The target is a winged helix-turn-helix domain-containing protein from a Verrucomicrobiota bacterium, possibly just one domain of it: MPRIDFASRRANRSLATSALLNLLRRGAPRFFSLAEVVGRWVWIQFECEPALETRRQLAQLGFHWNQTRRAWQHPCGVYRDAGVAFDPRRKFGSYFAADMMLP

The starting design is an 88-residue minibinder: MIERLRELSREEIQDLFDYLQLEAYEEAVKKGITVALRIVLSGSSAFNEGGEDASAILERVFEAAAGDPDAERLFYKVAEAFLEARAQ

A model of the two together, with the target as the first chain:
């Protein structure tokens, strides 16, 4: 049974946005294809709840689940004391990493 | 156990709730342990908009678990595994 390596997860959560996206691009291209950049954070959303193994992979990479946003979120080293009351994508926009990163 | 969990930092409390979602969620749903499901999902409140203090959420979890033996068993079983995994 795979276990979370919490030291490694904590280190991953400190990766800056570009470093995380490069990590996804190289090692988890399916996650990269779904990666949405929201401010400095990266969000991943699925149409259906992913399998437990996929959820464990996301957690190991540093993502956490946000029930209100229905999204896996990665803080990319930018932590808040509390969340925002609104969906930041609606007010400040967002973009998908795959659309903006050059080959 | 409770005293060890009270020593967790805000980030470690988030790790605990993320771990609960991975390791306890499906059992809580499968067995219909409604209080356990509520406990597992409490982590979203710590990071939701206008969110509560993580320590306050954890204290409410202790109180909820004390009121339901099935939830208590599941929560503390997974919480102990979490603490062991952190230790190495």

The site on the target spans helical residues such as Phe6, Arg9, Arg10, Arg13, Leu52, Arg55 and Arg56, strand residues His64 to Asn66 and Trp72, and nearby loops. Nothing here is measured in a lab: every structure is computed, and every effect is judged from the modelled interface. Each variant is compared with the best design so far, called the reference. At first that is the starting design, which the model cannot place on the target with confidence.

Q: What happens when the binder's glycine 51 goes to arginine and alanine 81 to glutamate?

A: The pair is predicted to strengthen binding, and this variant becomes the reference. The binder now has a defined position. Arg51, in a loop, only grazes the target's Val84, and Glu81, in helix 5, makes no lasting contact. So little contact does not explain the gain, and neither mutation can be credited alone.

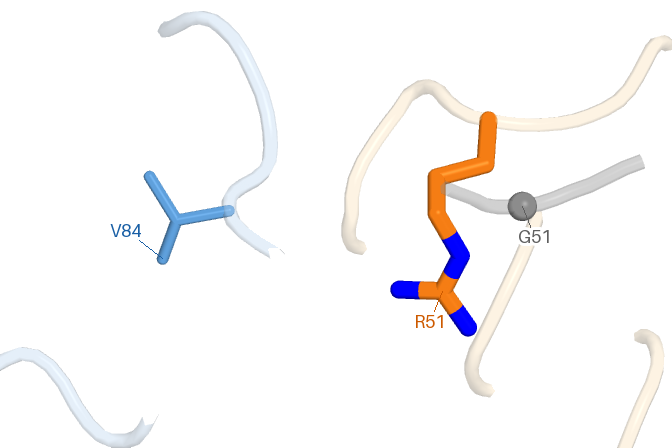
Glycine 51 to arginine beside the target's Val84, with the old side chain in gray, the new one in orange and target residues in blue. These views use one predicted model apiece and draw its polar contacts as dashes; the text goes by what most predictions agree on, which may be fewer bonds.

Q: How about arginine 10 to lysine with aspartate 15 to alanine, both in helix 2?

A: Predicted binding weakens sharply, and the model can no longer place the binder. In the reference, the binder's Arg10 sits near the like charge of the target's Arg80, while Asp15 rests against the target's Phe6 and forms salt bridges with its Arg9 and Arg10. Lysine keeps the positive charge and alanine cannot form salt bridges, so Asp15 is the likelier loss, though this variant cannot separate the two.

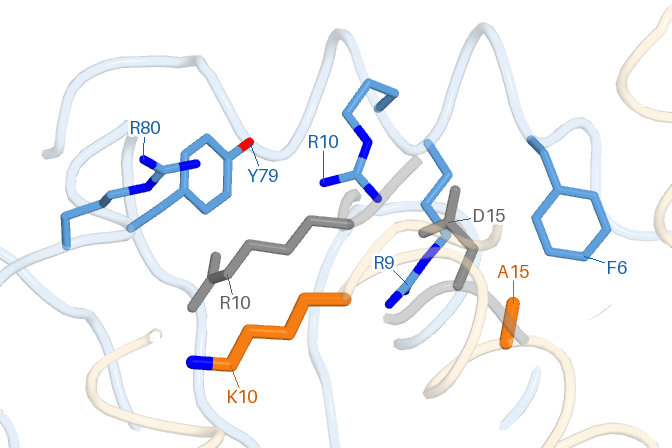
Aspartate 15 to alanine and arginine 10 to lysine, laid onto the reference pose near the target's Phe6, Arg9, Arg10 and Arg80.

Q: What does glutamate 81 to glutamine do?

A: It is predicted to weaken binding, leaving the binder's position uncertain. Glu81 has no stable contact to lose. Its charge may help at long range against an arginine-rich site, but that is a guess.

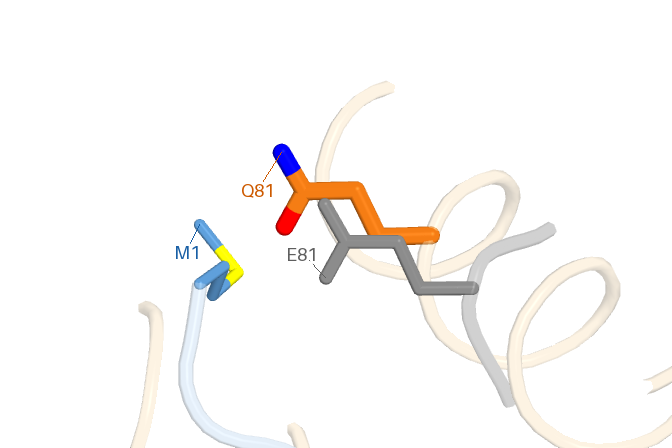
Glutamate 81 to glutamine, shown with the target's Met1.

Q: And aspartate 18 to phenylalanine, in helix 2?

A: Weaker binding is predicted, with no reliable pose. Asp18 lies against the target's Arg9 and His64 and forms a salt bridge with that arginine. Phenylalanine removes the charge and adds a large ring, and either could upset this polar spot.

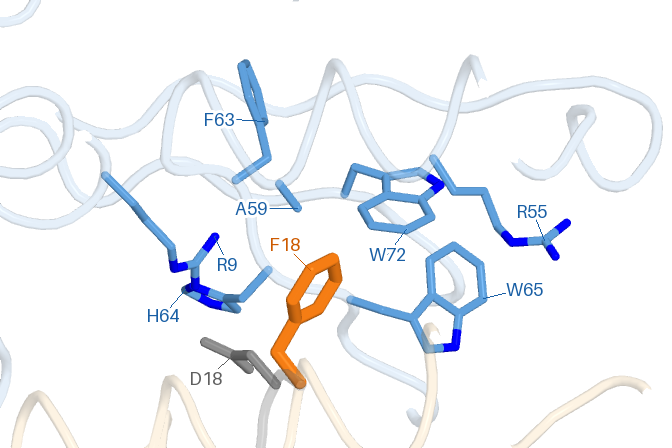
Aspartate 18 to phenylalanine among the target's Arg9, His64, Trp65 and Trp72.

Q: Further along that helix, what about glutamate 23 to aspartate?

A: This mutation is predicted to weaken binding, and the pose becomes uncertain. Glu23 leans on the target's Met1 and forms a salt bridge with Arg56. Aspartate has the same charge but is one carbon shorter and less suited to helices, so it may fail to present that charge in the right place.

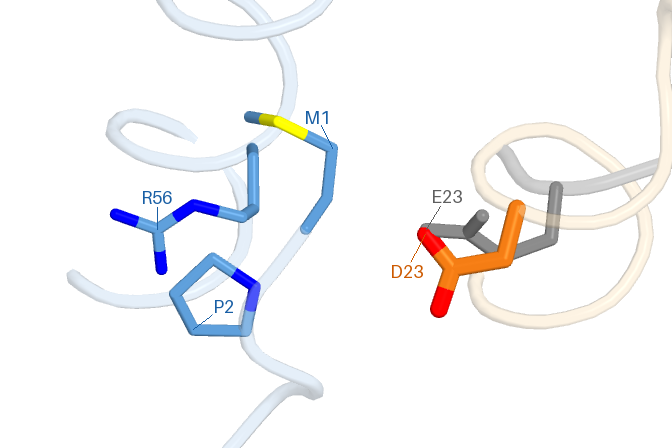
Glutamate 23 to aspartate near the target's Met1, Pro2 and Arg56.

Q: What comes of glutamate 11 to valine, also in helix 2?

A: Predicted binding is essentially unchanged, so the reference stays. Glu11 only brushes the target's Arg10, and valine makes no persistent contact, while the binder's Leu22 picks up packing against the target's Leu52. Position 11 seems to contribute little in this design.

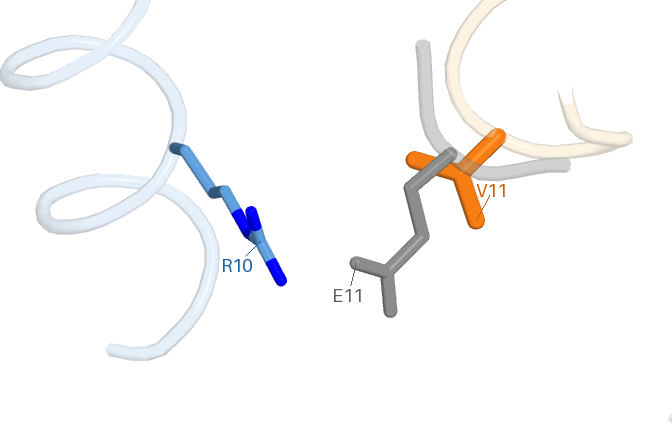
Glutamate 11 to valine beside the target's Arg10.

Q: How does glutamine 14 to aspartate fare?

A: The model predicts weaker binding and cannot settle on a pose. Gln14, in helix 2, has only a glancing contact with the target's Arg13. An acid near an arginine might look attractive, and the contacts do not show why it fails. Aspartate's shorter reach or poorer fit in a helix could be responsible.

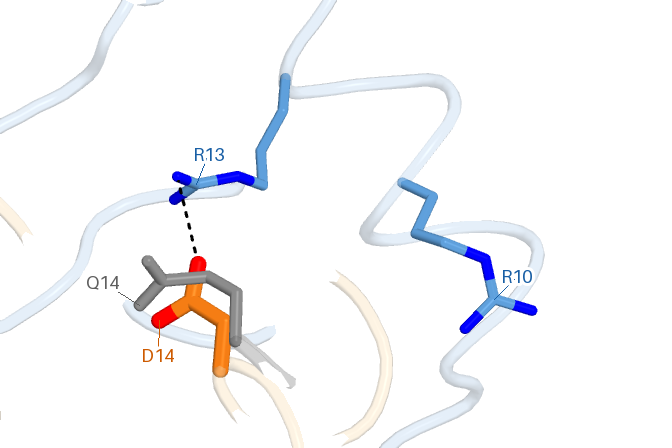
Glutamine 14 to aspartate near the target's Arg10 and Arg13.

Q: In helix 3, what about asparagine 48 to glutamine?

A: This one is predicted to strengthen binding and becomes the reference. Asn48 packs against the target's His64. Glutamine keeps that contact and adds a hydrogen bond to the backbone of the target's Trp65. The extra carbon probably lets the same amide group reach the strand.

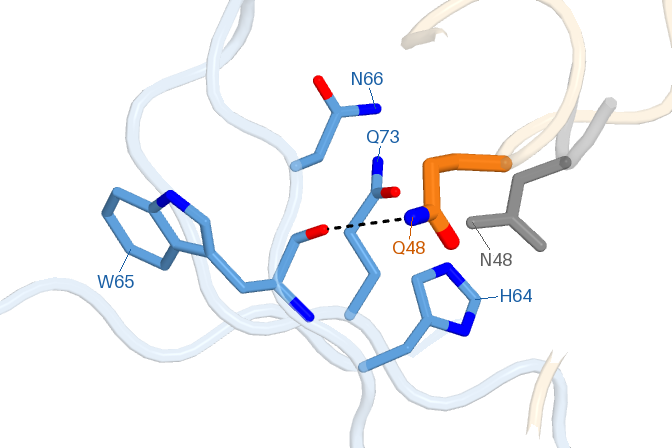
Asparagine 48 to glutamine beside the target's His64, Trp65 and Asn66.

Q: What follows from glycine 50 to asparagine, in the loop after helix 3?

A: Binding is predicted to weaken. Gly50 just touches the target's Asp81, whereas asparagine skims Arg80, Asp81 and Ala82, and the binder's Gln48 gains packing on the target's Asn66. These added contacts do not account for a loss. The loop may need glycine's backbone freedom.

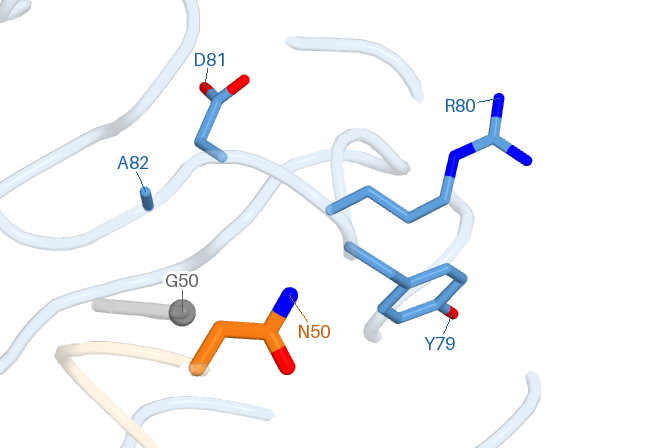
Glycine 50 to asparagine next to the target's Tyr79, Arg80, Asp81 and Ala82.

Q: Next door, what does glutamate 49 to lysine do?

A: It is predicted to weaken binding, and the binder loses its defined position. Its Glu49 hydrogen-bonds to the target's Asn66 and forms a salt bridge with Arg69. Reversing the charge probably turns that attraction into repulsion.

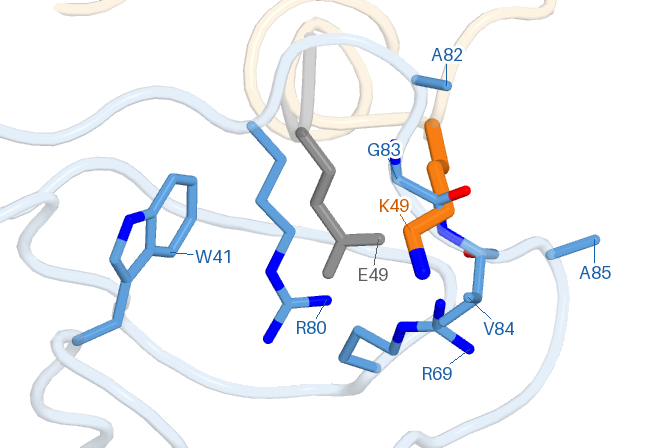
Glutamate 49 to lysine, laid onto the reference pose near the target's Arg69, Arg80 and Val84.

Q: Back in helix 2, how about glutamate 12 to aspartate?

A: The prediction shows no real change in binding, and the mutation is not kept. Glu12 makes marginal contact with the target's Arg10, and aspartate turns this into a salt bridge. A new salt bridge need not be a net gain, perhaps because exposed charges already interact well with water.

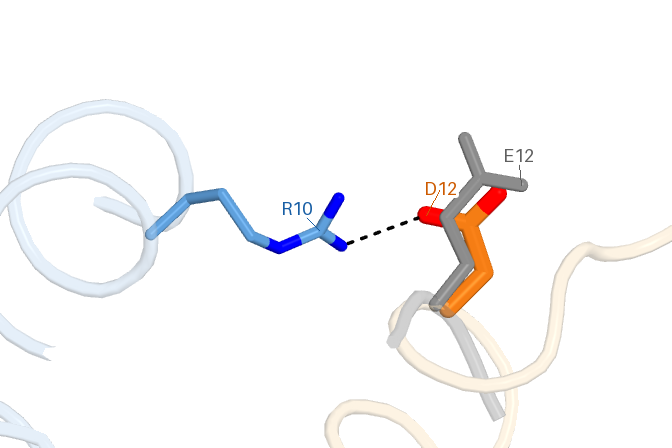
Glutamate 12 to aspartate beside the target's Arg10.

Q: What if aspartate 15 goes to asparagine and arginine 51 to proline?

A: Together they are predicted to weaken binding greatly, with no dependable pose. Asp15 packs against the target's Phe6 and pairs with Arg9, and asparagine keeps its shape but not its charge. Arg51 has no regular contact in this reference, although proline could distort its loop. Either mutation may contribute.

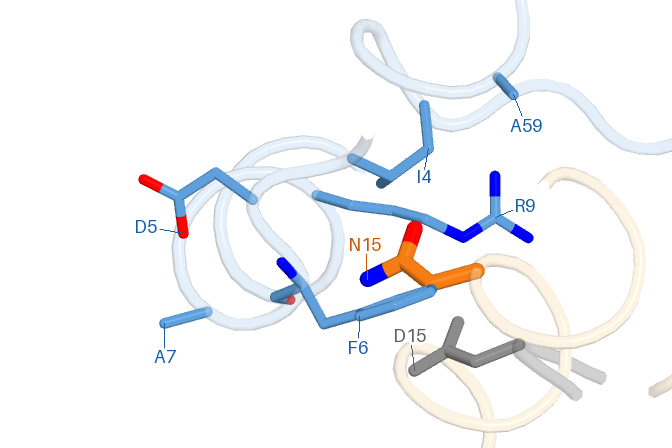
Aspartate 15 to asparagine, laid onto the reference pose near the target's Ile4, Phe6 and Arg9.

Q: What about aspartate 15 to glutamine on its own?

A: A large drop in binding is predicted, and again the pose is lost. Glutamine is longer and neutral, so it cannot keep the salt bridge to the target's Arg9 and may sit differently against Phe6. With alanine and asparagine also appearing in much weaker variants, the simplest inference is that position 15 needs its negative charge.

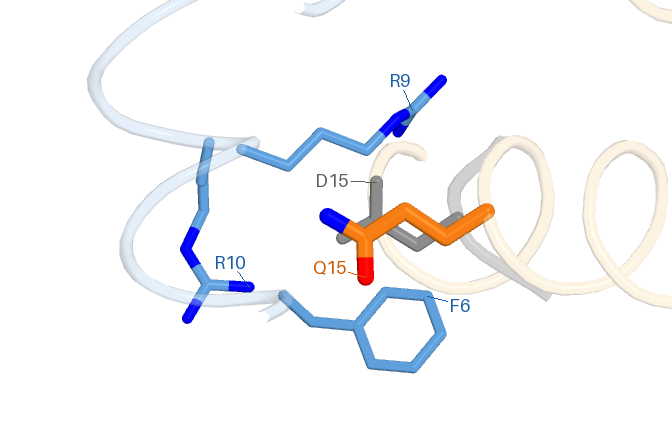
Aspartate 15 to glutamine beside the target's Phe6, Arg9 and Arg10.

Q: How does glutamate 12 to tyrosine turn out?

A: It is predicted to weaken binding severely, leaving no clear placement. The faint contact between Glu12 and the target's Arg10 hardly explains so large an effect. Since aspartate is tolerated, this position may need an acid, or may lack room for a ring.

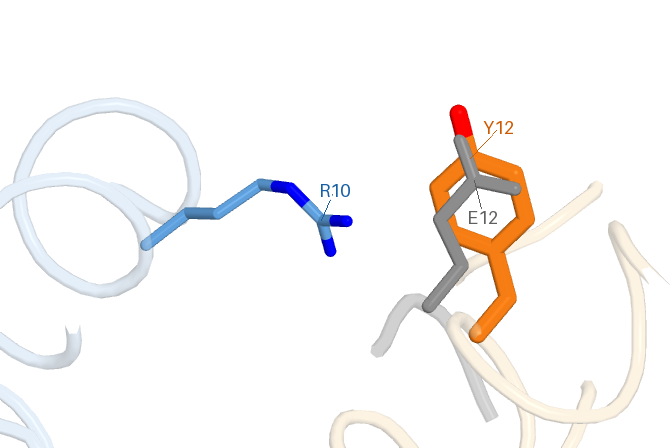
Glutamate 12 to tyrosine beside the target's Arg10.

Q: What happens with glutamate 23 to aspartate plus phenylalanine 82 to alanine?

A: Much weaker binding is predicted, and the model cannot place the variant. In this reference Glu23 only grazes the target's Arg56, while the binder's Phe82, in helix 5, packs against the target's Phe6. Alanine gives up that aromatic contact and may loosen the binder's own core. However, Asp23 is already unfavorable alone in an earlier reference, so the share due to Phe82 is unclear.

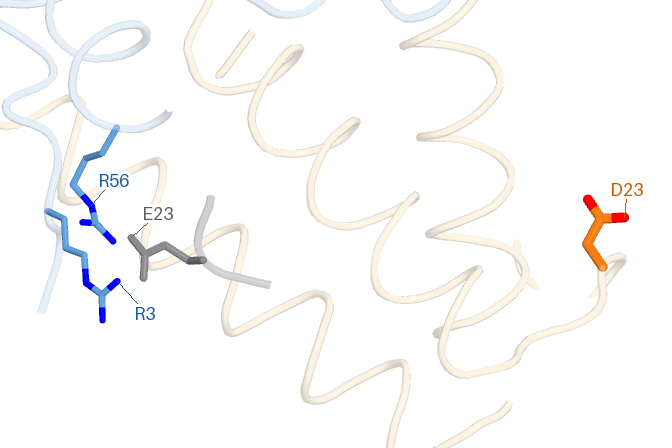
Glutamate 23 to aspartate, laid onto the reference pose near the target's Arg3 and Arg56.

Q: And glutamate 23 to asparagine alone?

A: This is predicted to weaken binding by a wide margin, with no trustworthy pose. The loss is larger than the light touch on the target's Arg56 would suggest. Asparagine is both shorter and uncharged, so, taken with the aspartate result, glutamate's length and charge may both matter.

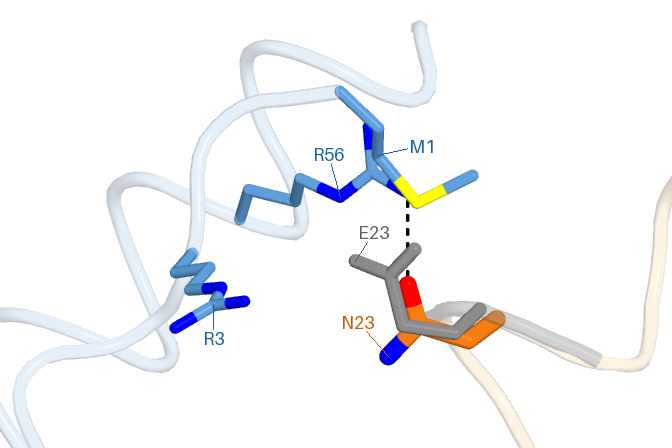
Glutamate 23 to asparagine near the target's Met1, Arg3 and Arg56.

Q: What does tyrosine 25 to phenylalanine do, in helix 2?

A: The mutation is predicted to strengthen binding, giving a new reference. Tyr25 brushes the target's Glu49, and phenylalanine, which lacks only the hydroxyl, brushes Arg55 as well. Elsewhere, the binder's Gln48 gains packing on the target's Asn66 and a backbone-to-backbone hydrogen bond with Gly83, while the binder's Glu26 loses its salt bridge to Arg55. The gain may come from a small shift of the whole interface more than from the ring itself.

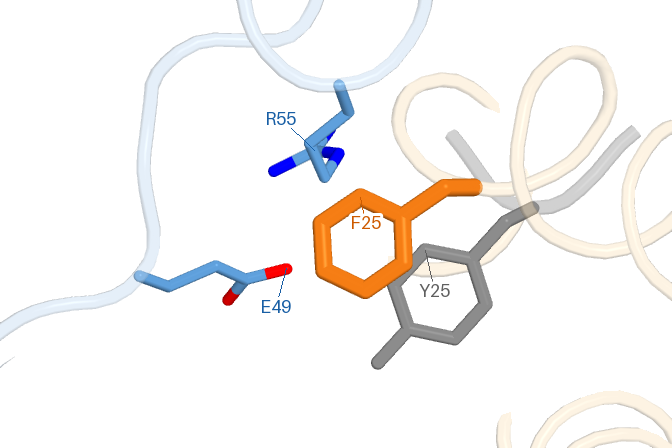
Tyrosine 25 to phenylalanine near the target's Glu49 and Arg55.

Q: In helix 3, how about serine 44 to methionine?

A: It is predicted to strengthen binding greatly and becomes the reference. Serine scarcely reaches the target's Trp65, whereas methionine packs against it, and a long, flexible, nonpolar side chain is a plausible match for that broad ring.

The interface shifts too. The binder's Leu22 gains packing on the target's Ile4 and Leu52, and its Arg10 on the target's Ala82. Meanwhile the binder's Ser45 stops packing on Asn66 and Gln67, and its Gln48 on His64.

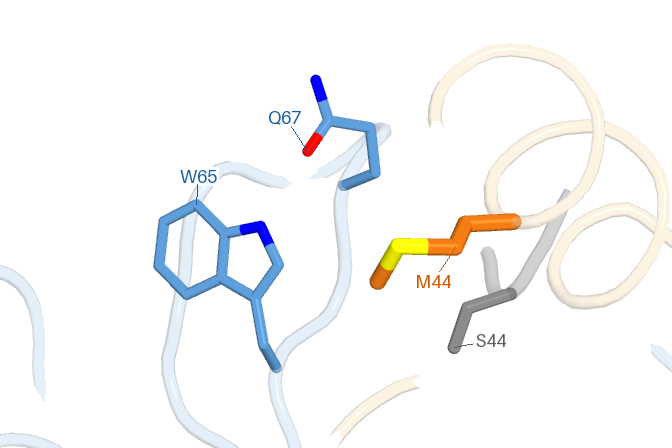
Serine 44 to methionine beside the target's Trp65 and Gln67.

Q: What comes of glutamate 11 to aspartate?

A: Predicted binding holds about level, so the reference stands. The binder's Glu11 now forms a salt bridge with the target's Arg13 and packs against Tyr79, and aspartate does the same. Side-chain length appears to matter little here.

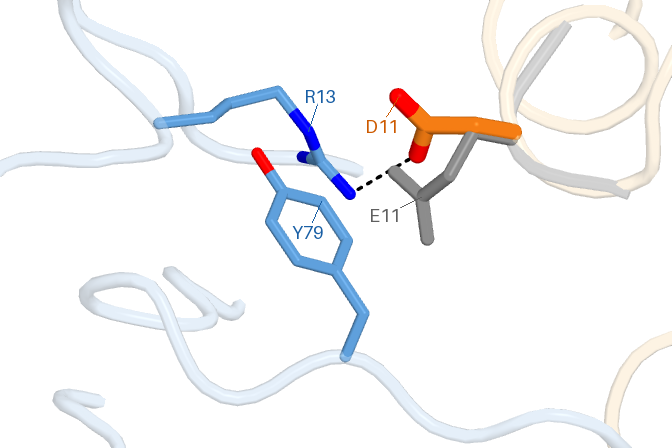
Glutamate 11 to aspartate beside the target's Arg13 and Tyr79.

The best design overall is the Met44 variant, which also carries Arg51, Glu81, Gln48 and Phe25. Its modelled interface is confident, and it is predicted to bind far more strongly than the start: MIERLRELSREEIQDLFDYLQLEAFEEAVKKGITVALRIVLSGMSAFQEGREDASAILERVFEAAAGDPDAERLFYKVAEEFLEARAQ

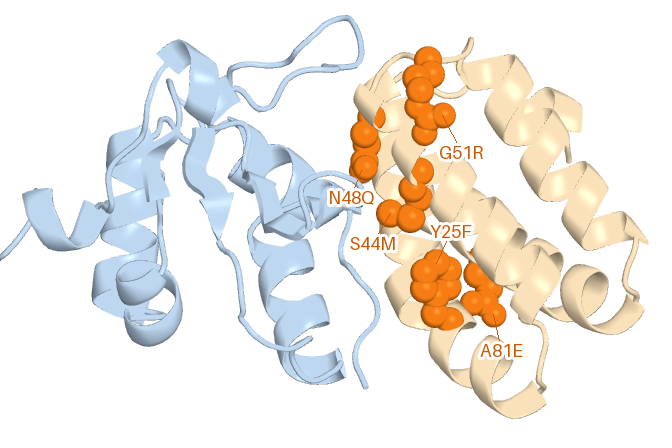
The final complex, with the target in pale blue, the binder in pale orange and side chains that differ from the start as orange spheres.

For this target, the predictions favor a binder whose helix 2 presents acids to the target's arginines. Asp15 and Asp18 pair with Arg9 and Glu23 with Arg56, and every replacement tried at these positions lowers predicted binding. In the final model Glu26 also pairs with Arg55, and Glu11 with Arg13. Position 11 is forgiving, while position 12 accepts either acid.

Nonpolar packing completes the fit. The clearest gain comes from methionine at 44, against the target's Trp65, and phenylalanine is preferred to tyrosine at 25. The binder's Leu22 meets the target's Ile4 and Leu52, and its Tyr19, Phe82 and Ala85 surround the target's Phe6, though none of these is tested alone. Along the target's strand and the loop beyond it, the predictions favor polar groups with enough reach: Gln48 bonds to the backbone of Trp65 and Gln67, and the binder's Ser45 and Glu49 bond to Thr68.

The predictions argue against removing the charge at binder positions 15, 18, 23 or 81, reversing it at 49, shortening Glu23, and putting aromatic rings at 12 or 18. They also disfavor aspartate at 14 and asparagine in place of Gly50, so an extra acid or an extra contact is not enough by itself.